# Editing a minibinder against a Clostridia DUF7662 protein

The target, a DUF7662 domain-containing protein from Clostridia: MEYERIILELMERIGRLEERVERLENHAGEPTAQGDATALQCGKKYRTLKSYLEQSGGQTVELSFRKVEEILRFKLPESAFRHREFWSNTTSHPIAVSWLSAGYETVRVDMGKEQIVLERKQ

The starting design, a 76-residue minibinder: SPSDTMELINVKSSKEGEYHILEFTLKHYKASKGKTYYPKYKANVKEDGDYLNIWIYKLDKNGNPEKSYFFHLLKQ

The two are predicted to dock like this:
């Protein structure tokens, strides 16, 4: 497998993304933070999962989807049970910000067993 | 950028468990700056069925990750 070629293509994507972010930051002149009400609303919704992971202290944490619902105190949307992508490590997903900001990444998603495995990064 | 150029140099490959590890320097001419930069990176590649999972870490001067990027790619 020729990983160098694939990685070079990814470096080109990263370069384009970073250039766009730089242009947006320069032209906006204002911080990228959303309004306090919006930021608090997103953080508050998934904050219990962040707190749970921070308190666990474990290198590896395994959670069923049902356990995630218990921690959050609300039902997950249908997409959590149908689409692996719901559990992706991306800051565009408000739920993922909870575990990423706690220092974890999802490293395994088992849709059949309805379980995720998170590992502490760094 | 259409006028930027990139090349991987000083590439070192290894395998750690299920990960294929590439450490490299990116020779990156930034047209907007008129200057070439040589940031260092580490890529961890894991095969996952029909997909590749690729973590790319930009390294600081001490070799520690300072930024990370993740790609979930369908194999060709």
């Amino acid at each position: 497998m020729e990983y160098e070629r694939i990685i070079l293509e990814l470096m080109e994507r990263i370069g384009r993304l970073e250039e766009r972010v730089e242009r947006l930051e320069n032209h906006a002149g204002e911080p990228t933070a959303q309004g306090d009400a919006t930021a608090l609303q997103c953080g508050k919704k998934y904050r219990t999962l962040k707190s749970y992971l921070e308190q666990s202290g474990g290198q590896t944490v395994e959670l069923s989807f049902r356990k995630v619902e218990e921690i959050l105190r609300f039902k997950l949307p249908e997409s959590a049970f149908r689409h692996r992508e719901f559990w992706s490590n991306t800051t565009s997903h408000p739920i993922a910000v909870s575990w990423l900001s706690a220092g974890y990444e999802t490293v395994r998603v088992d849709m059949g067993k309805e379980q995720i495995v998170l590992e502490r990064k760094q | 950028s259409p006028s930027d150029t990139m090349e991987l140099i000083n590439v070192k490959s290894s395998k750690e468990g299920e990960y294929h590890i590439l450490e490299f320097t990116l020779k990156h001419y930034k047209a907007s700056k008129g200057k070439t930069y040589y940031p260092k990176y580490k890529a961890n590649v894991k095969e996952d069925g029909d997909y590749l999972n690729i973590w790319i870490y930009k390294l600081d001067k001490n070799g520690n990750p300072e930024k990370s990027y993740f790609f979930h790619l369908l194999k060709q």

The starting binder laid its β-strands against a target helix. Mostly hydrophobic side chains covered the target's Y3, I7, L10, M11 and I14, while lysines paired with its E18 and E22. All structures and binding outcomes here were computed, and none was measured.

Each round altered the working design, the best one so far.

## Round 1: L52F, I54M and K67E

The binder's L52 rested on target Y3, its I54 on L10, and its K67 formed a salt bridge with E18. Against this triple change, the working design was predicted to remain the better binder. The variant had no reliable pose. Crowding or repulsion from E18 might have contributed, but the changes could not be separated.

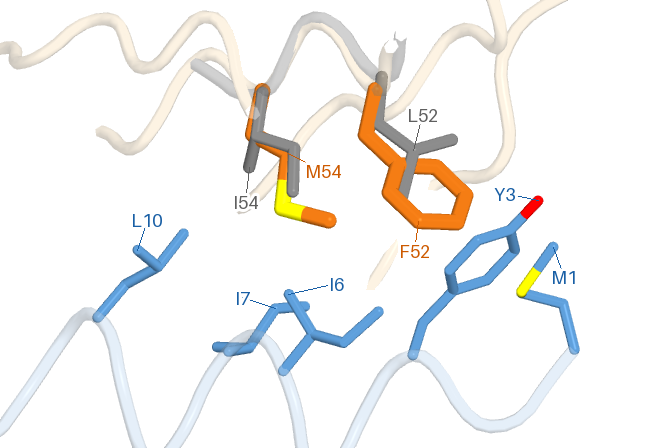
I54M and L52F overlaid on the earlier pose near target Y3, I7 and L10, with old side chains gray, new ones orange and target residues blue. Only one of the repeated predictions is pictured each time, with dashes for its possible hydrogen bonds; some don't hold up in repeat predictions, and the text doesn't count them.

## Round 2: Y69M

Binder Y69 lay against target I14 and hydrogen-bonded to E18. With methionine there, predicted recognition of the target was poorer. No convincing pose emerged, so the cause was unclear, though a flexible chain may have suited this spot poorly.

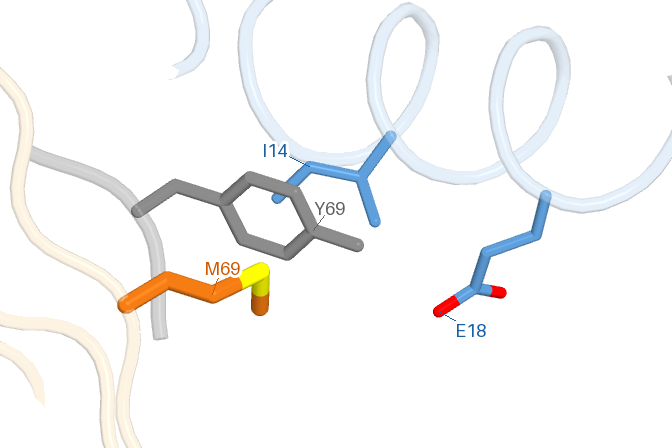
Y69M beside target I14 and E18.

## Round 3: V11L, L22Y and V45I

Binder V11 touched target E4, L22 touched Y3, E4 and I7, and V45 touched Y3. In the variant, the modelled interaction was about as strong as before. L11 kept its contact, Y22 lost E4, and I45 added I7. Gains and losses may have cancelled, and the changes were not kept.

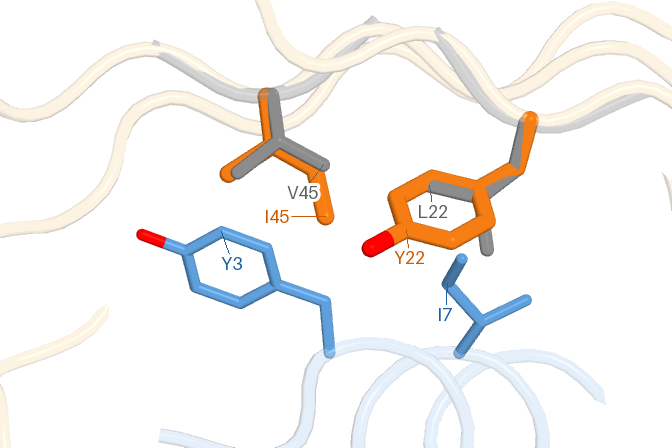
L22Y and V45I by target Y3 and I7, with the old binder overlaid on the new pose.

## Round 4: L8S, L22M and I56L

Binder L8 covered target E4, I7 and L8, L22 covered Y3, E4 and I7, and I56 covered L10, M11 and I14. Predicted binding was diminished by these changes, and the variant could not be placed with confidence. Small, polar serine probably gave up hydrophobic packing, although either companion could also have hurt.

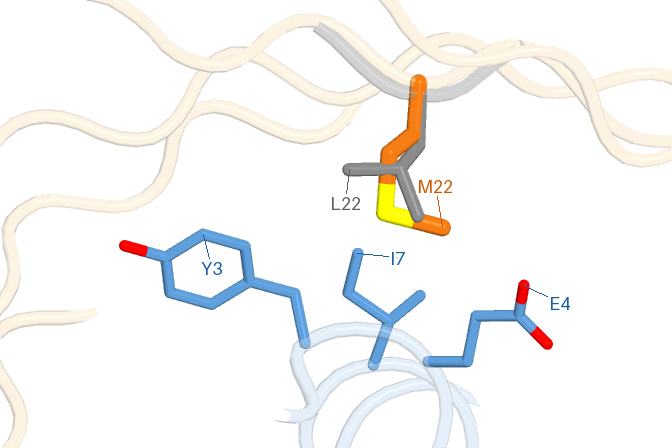
L22M overlaid on the earlier pose near target Y3, E4 and I7.

## Round 5: N44E

Binder N44, on strand 5, had no stable contact with the target. With glutamate in its place, binding was expected to increase, and N44E joined the working design.

E44 formed a salt bridge with R73 in a target loop, and the pose shifted. Binder Y19 now packed against R73, while binder K46 and D48 paired with target E70 and K67. The longer, negatively charged side chain probably helped seat the binder on this charged patch, despite the loss of binder E47's hydrogen bond to Y3.

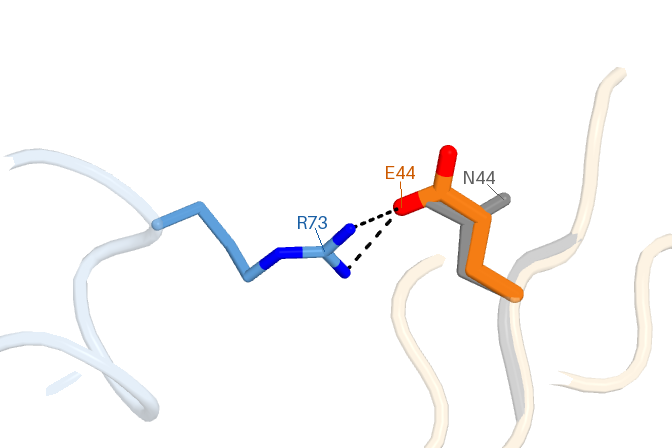
N44E and target R73, with the old binder overlaid on the new pose.

## Round 6: M6F

Binder M6 lay on target M11 and E12. Compared with the phenylalanine variant, the working design was predicted to bind better. F6 touched E12 and G15 but left M11, suggesting that the rigid ring gave up useful hydrophobic contact.

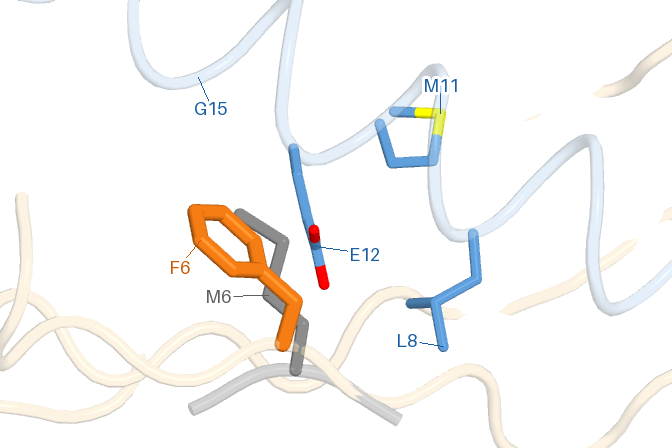
M6F among target L8, M11, E12 and G15.

## Round 7: M6L, V11P and N53F

Binder M6 contacted target M11 and E12, V11 contacted E4, and N53 only grazed Y52, K67 and E70. Computed recognition of the target was poorer in this variant. L6 and P11 kept the same partners, and F53 merely brushed K67 and E70, so the contacts offered little explanation.

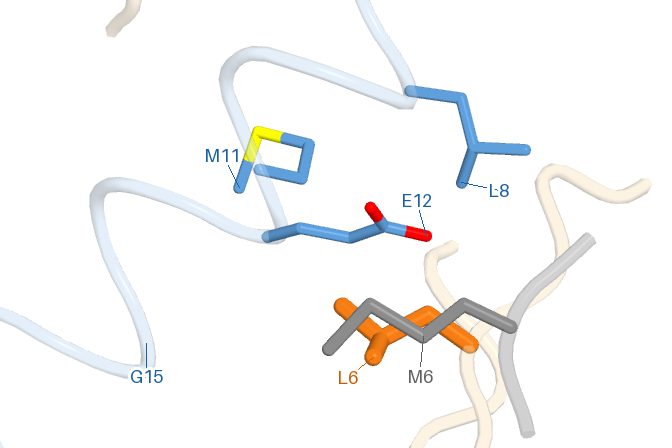
M6L near target L8, M11, E12 and G15.

## Round 8: V45P and H72F

Binder V45 touched target Y3, while H72 packed against Y52 and Q55 and made a backbone hydrogen bond to Q55. The variant's predicted interaction was weakened. P45 still reached Y3, but F72 had no lasting contact. Losing the histidine's packing may have mattered, as may putting proline, which lacks a backbone NH, into a strand.

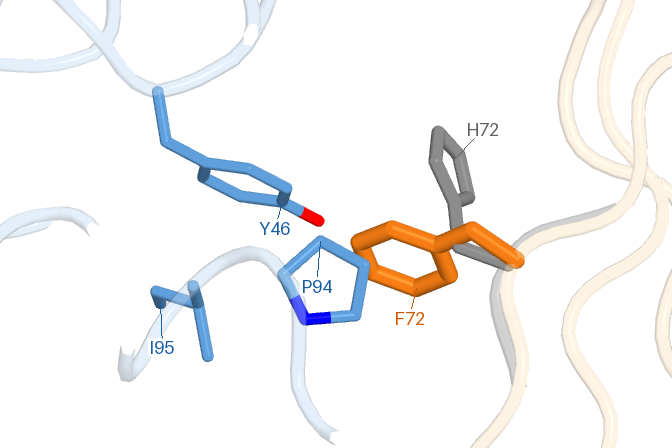
H72F with target Y46, P94 and I95, the old binder overlaid on the new pose.

## Round 9: K46E

Binder K46 packed against target E70 and formed a salt bridge with it. Reversing its charge diminished predicted binding. The pose moved, E46 paired with target K45, and the binder's salt bridges to R73 and K67 disappeared. Repulsion from E70 probably pushed the binder off that patch.

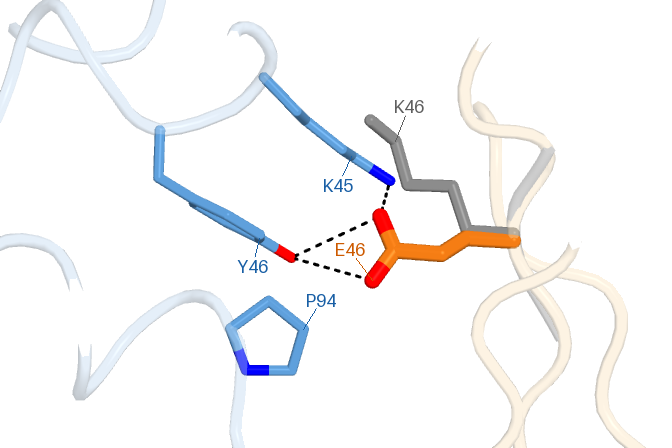
K46E with target K45, Y46 and P94, the old binder overlaid on the new pose.

## Round 10: E7P, S32H and D48N

Binder E7 and S32 only skimmed target L8 and E19, respectively, whereas D48 formed a salt bridge with target K67. With these changes, binding was expected to fall sharply. Neither P7 nor N48 held a contact, H32 stayed marginal, and binder K46 lost its bridge to E70. The missing charge and a proline in strand 1 were both plausible causes.

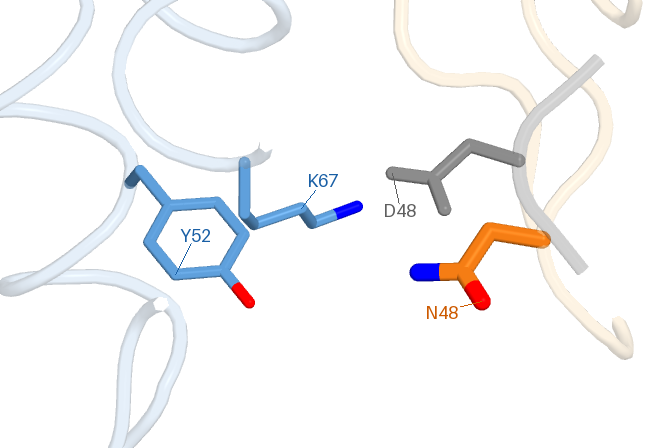
D48N near target Y52 and K67.

## Round 11: Y41H and Y69T

Binder Y41 packed against target M11, and Y69 touched I14 and hydrogen-bonded to E18. The variant was predicted to outperform the working design, and both changes were carried forward.

H41 kept M11 and T69 kept I14, but the bond to E18 was gone, so it was evidently dispensable here. The contacts did not explain the gain. Threonine's branched side chain suits β-strands, which may distinguish it from the earlier methionine, but neither change was tested alone.

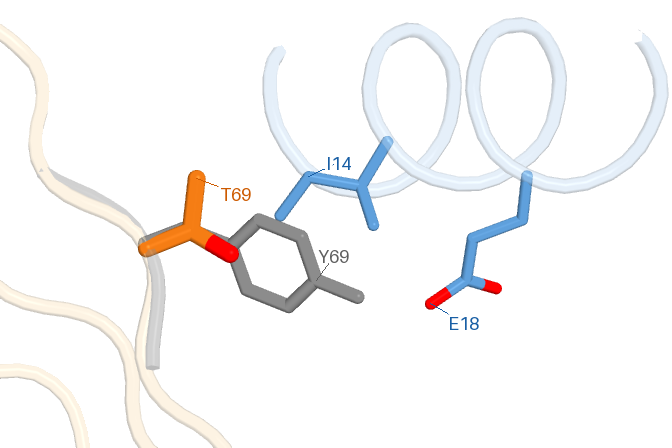
Y69T beside target I14 and E18.

## Round 12: F71Y

Binder F71 sat against target L10, R13 and I14. With tyrosine, predicted recognition was poorer. Y71 kept L10 and I14 but lost R13, and its hydroxyl may have been awkward to accommodate on this largely hydrophobic surface.

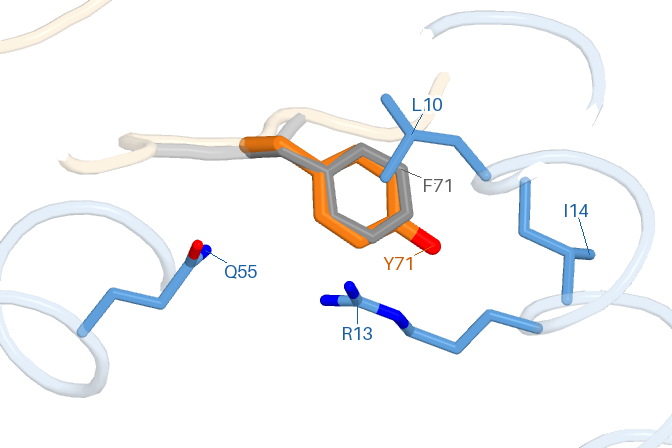
F71Y among target L10, R13, I14 and Q55.

## Round 13: F24Y and F71Y

Binder F24 covered target I7 and M11, and F71 covered L10, R13 and I14. The modelled interaction was greatly weakened in the double variant. Y71 again lost R13, Y24 lost M11, and binder H41 and T69 slipped off M11 and I14. The drop exceeded that of F71Y alone, suggesting that a hydroxyl at position 24 further disturbed the hydrophobic packing.

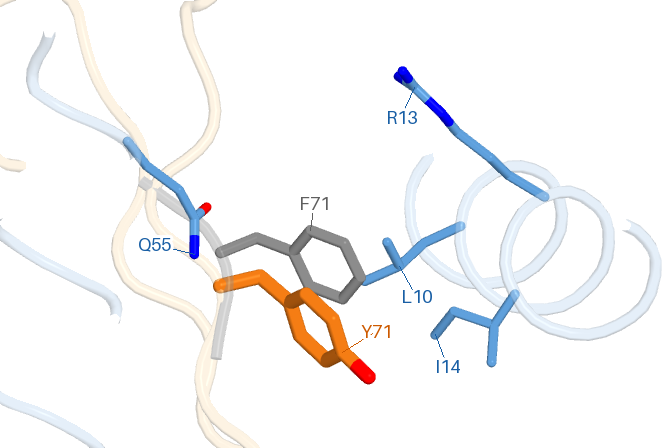
F71Y in the double variant, with target L10, R13, I14 and Q55.

## Round 14: W55V

Binder W55 packed against target I71 and R73 and hydrogen-bonded to the backbone of I71. Valine diminished predicted binding severely. V55 made no steady contact, the pose shifted, and binder Y19 and E44 both lost R73. The large indole probably supported this whole patch in a way that small valine could not.

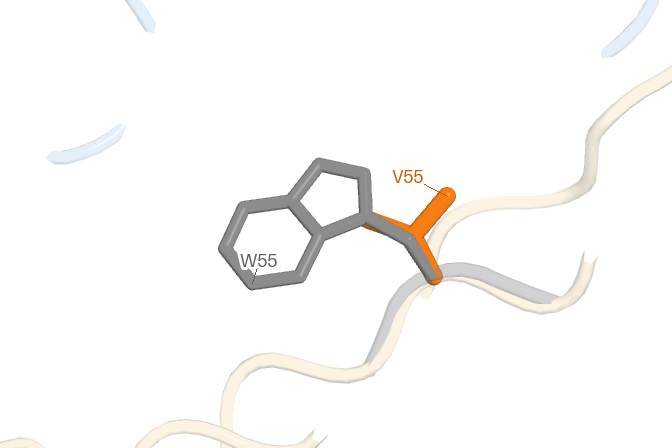
W55V with the old binder overlaid on the new pose and no target residue close enough to draw.

## Round 15: M6F, Y51H and N53D

Binder M6 touched target M11 and E12, Y51 just brushed S56, and N53 grazed K67 and E70. With all three changed, binding was expected to increase, and the variant became the working design.

H51 packed against S56 and hydrogen-bonded to the backbone of Q55, while D53 formed a salt bridge with target K67. F6 again traded M11 for G15. Since M6F alone had scored as a loss, the new polar contacts were the likelier source of the gain, though neither was isolated.

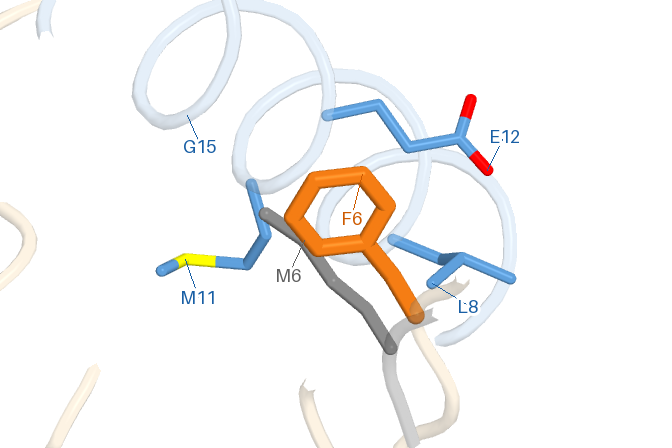
M6F in the triple variant, near target L8, M11, E12 and G15.

## Round 16: I54V

Binder I54 rested on target L10. Against the valine variant, the working design was predicted to stay ahead as a binder. V54 still touched L10, but binder Y19 lost its hydrogen bond to R73. The shorter side chain may have packed less snugly.

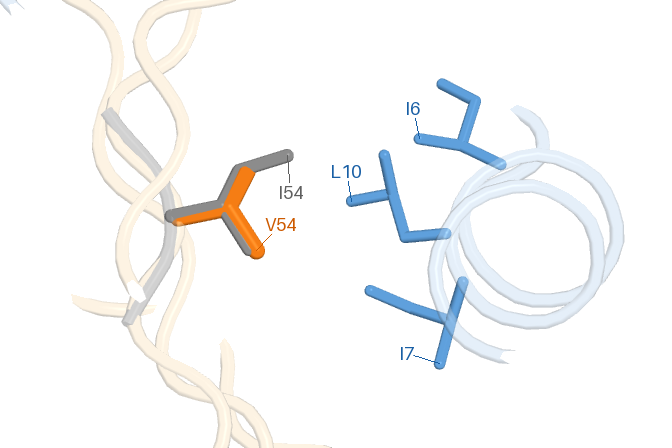
I54V near target I6, I7 and L10.

## Round 17: T69Y and F71Y

Binder T69 touched target I14, and F71 touched L10 and I14. Predicted recognition was about equal to that of the working design, so neither change was kept. Y69 regained the hydrogen bond to E18, and Y71 retained both partners. That bond may have offset a cost from Y71, or the hydroxyl may have mattered less in this design.

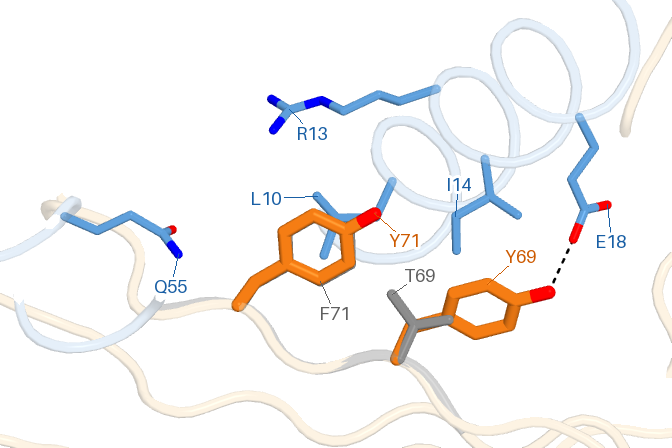
T69Y and F71Y with target L10, R13, I14, E18 and Q55.

## The final design

The best design came from round 15: SPSDTFELINVKSSKEGEYHILEFTLKHYKASKGKTYYPKHKAEVKEDGDHLDIWIYKLDKNGNPEKSTFFHLLKQ

It carried M6F, Y41H, N44E, Y51H, N53D and Y69T. Its interface was modelled with confidence, and it was predicted to bind far better than the starting design.

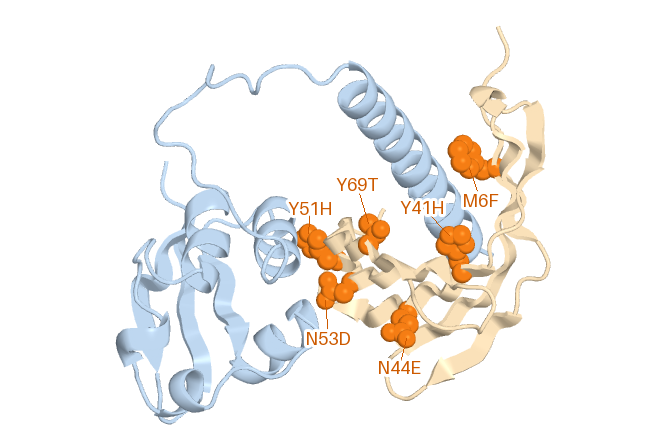
The final complex, with the target pale blue, the binder pale orange and side chains that differ from the start as orange spheres.

## What this target wants

The predictions favored a hydrophobic face against the target's Y3, I7, L10, M11 and I14, supplied by binder L8, L22, F24, L52, I54, I56 and F71. Isoleucine did better than valine at 54, and phenylalanine was the safer choice at 24 and 71. At 69, both threonine and tyrosine were workable, whereas methionine fared poorly.

They also favored matched charges on the neighboring patch: binder E44 for target R73, K46 for E70, and D48 and D53 for K67. Bulky W55 appeared central there, with H51 and H72 reaching target Q55 and S56. The clearest things to avoid were shrinking W55, reversing the charge at 46 and adding hydroxyls at both 24 and 71. Prolines in strands also looked risky, though they were only tried alongside other changes.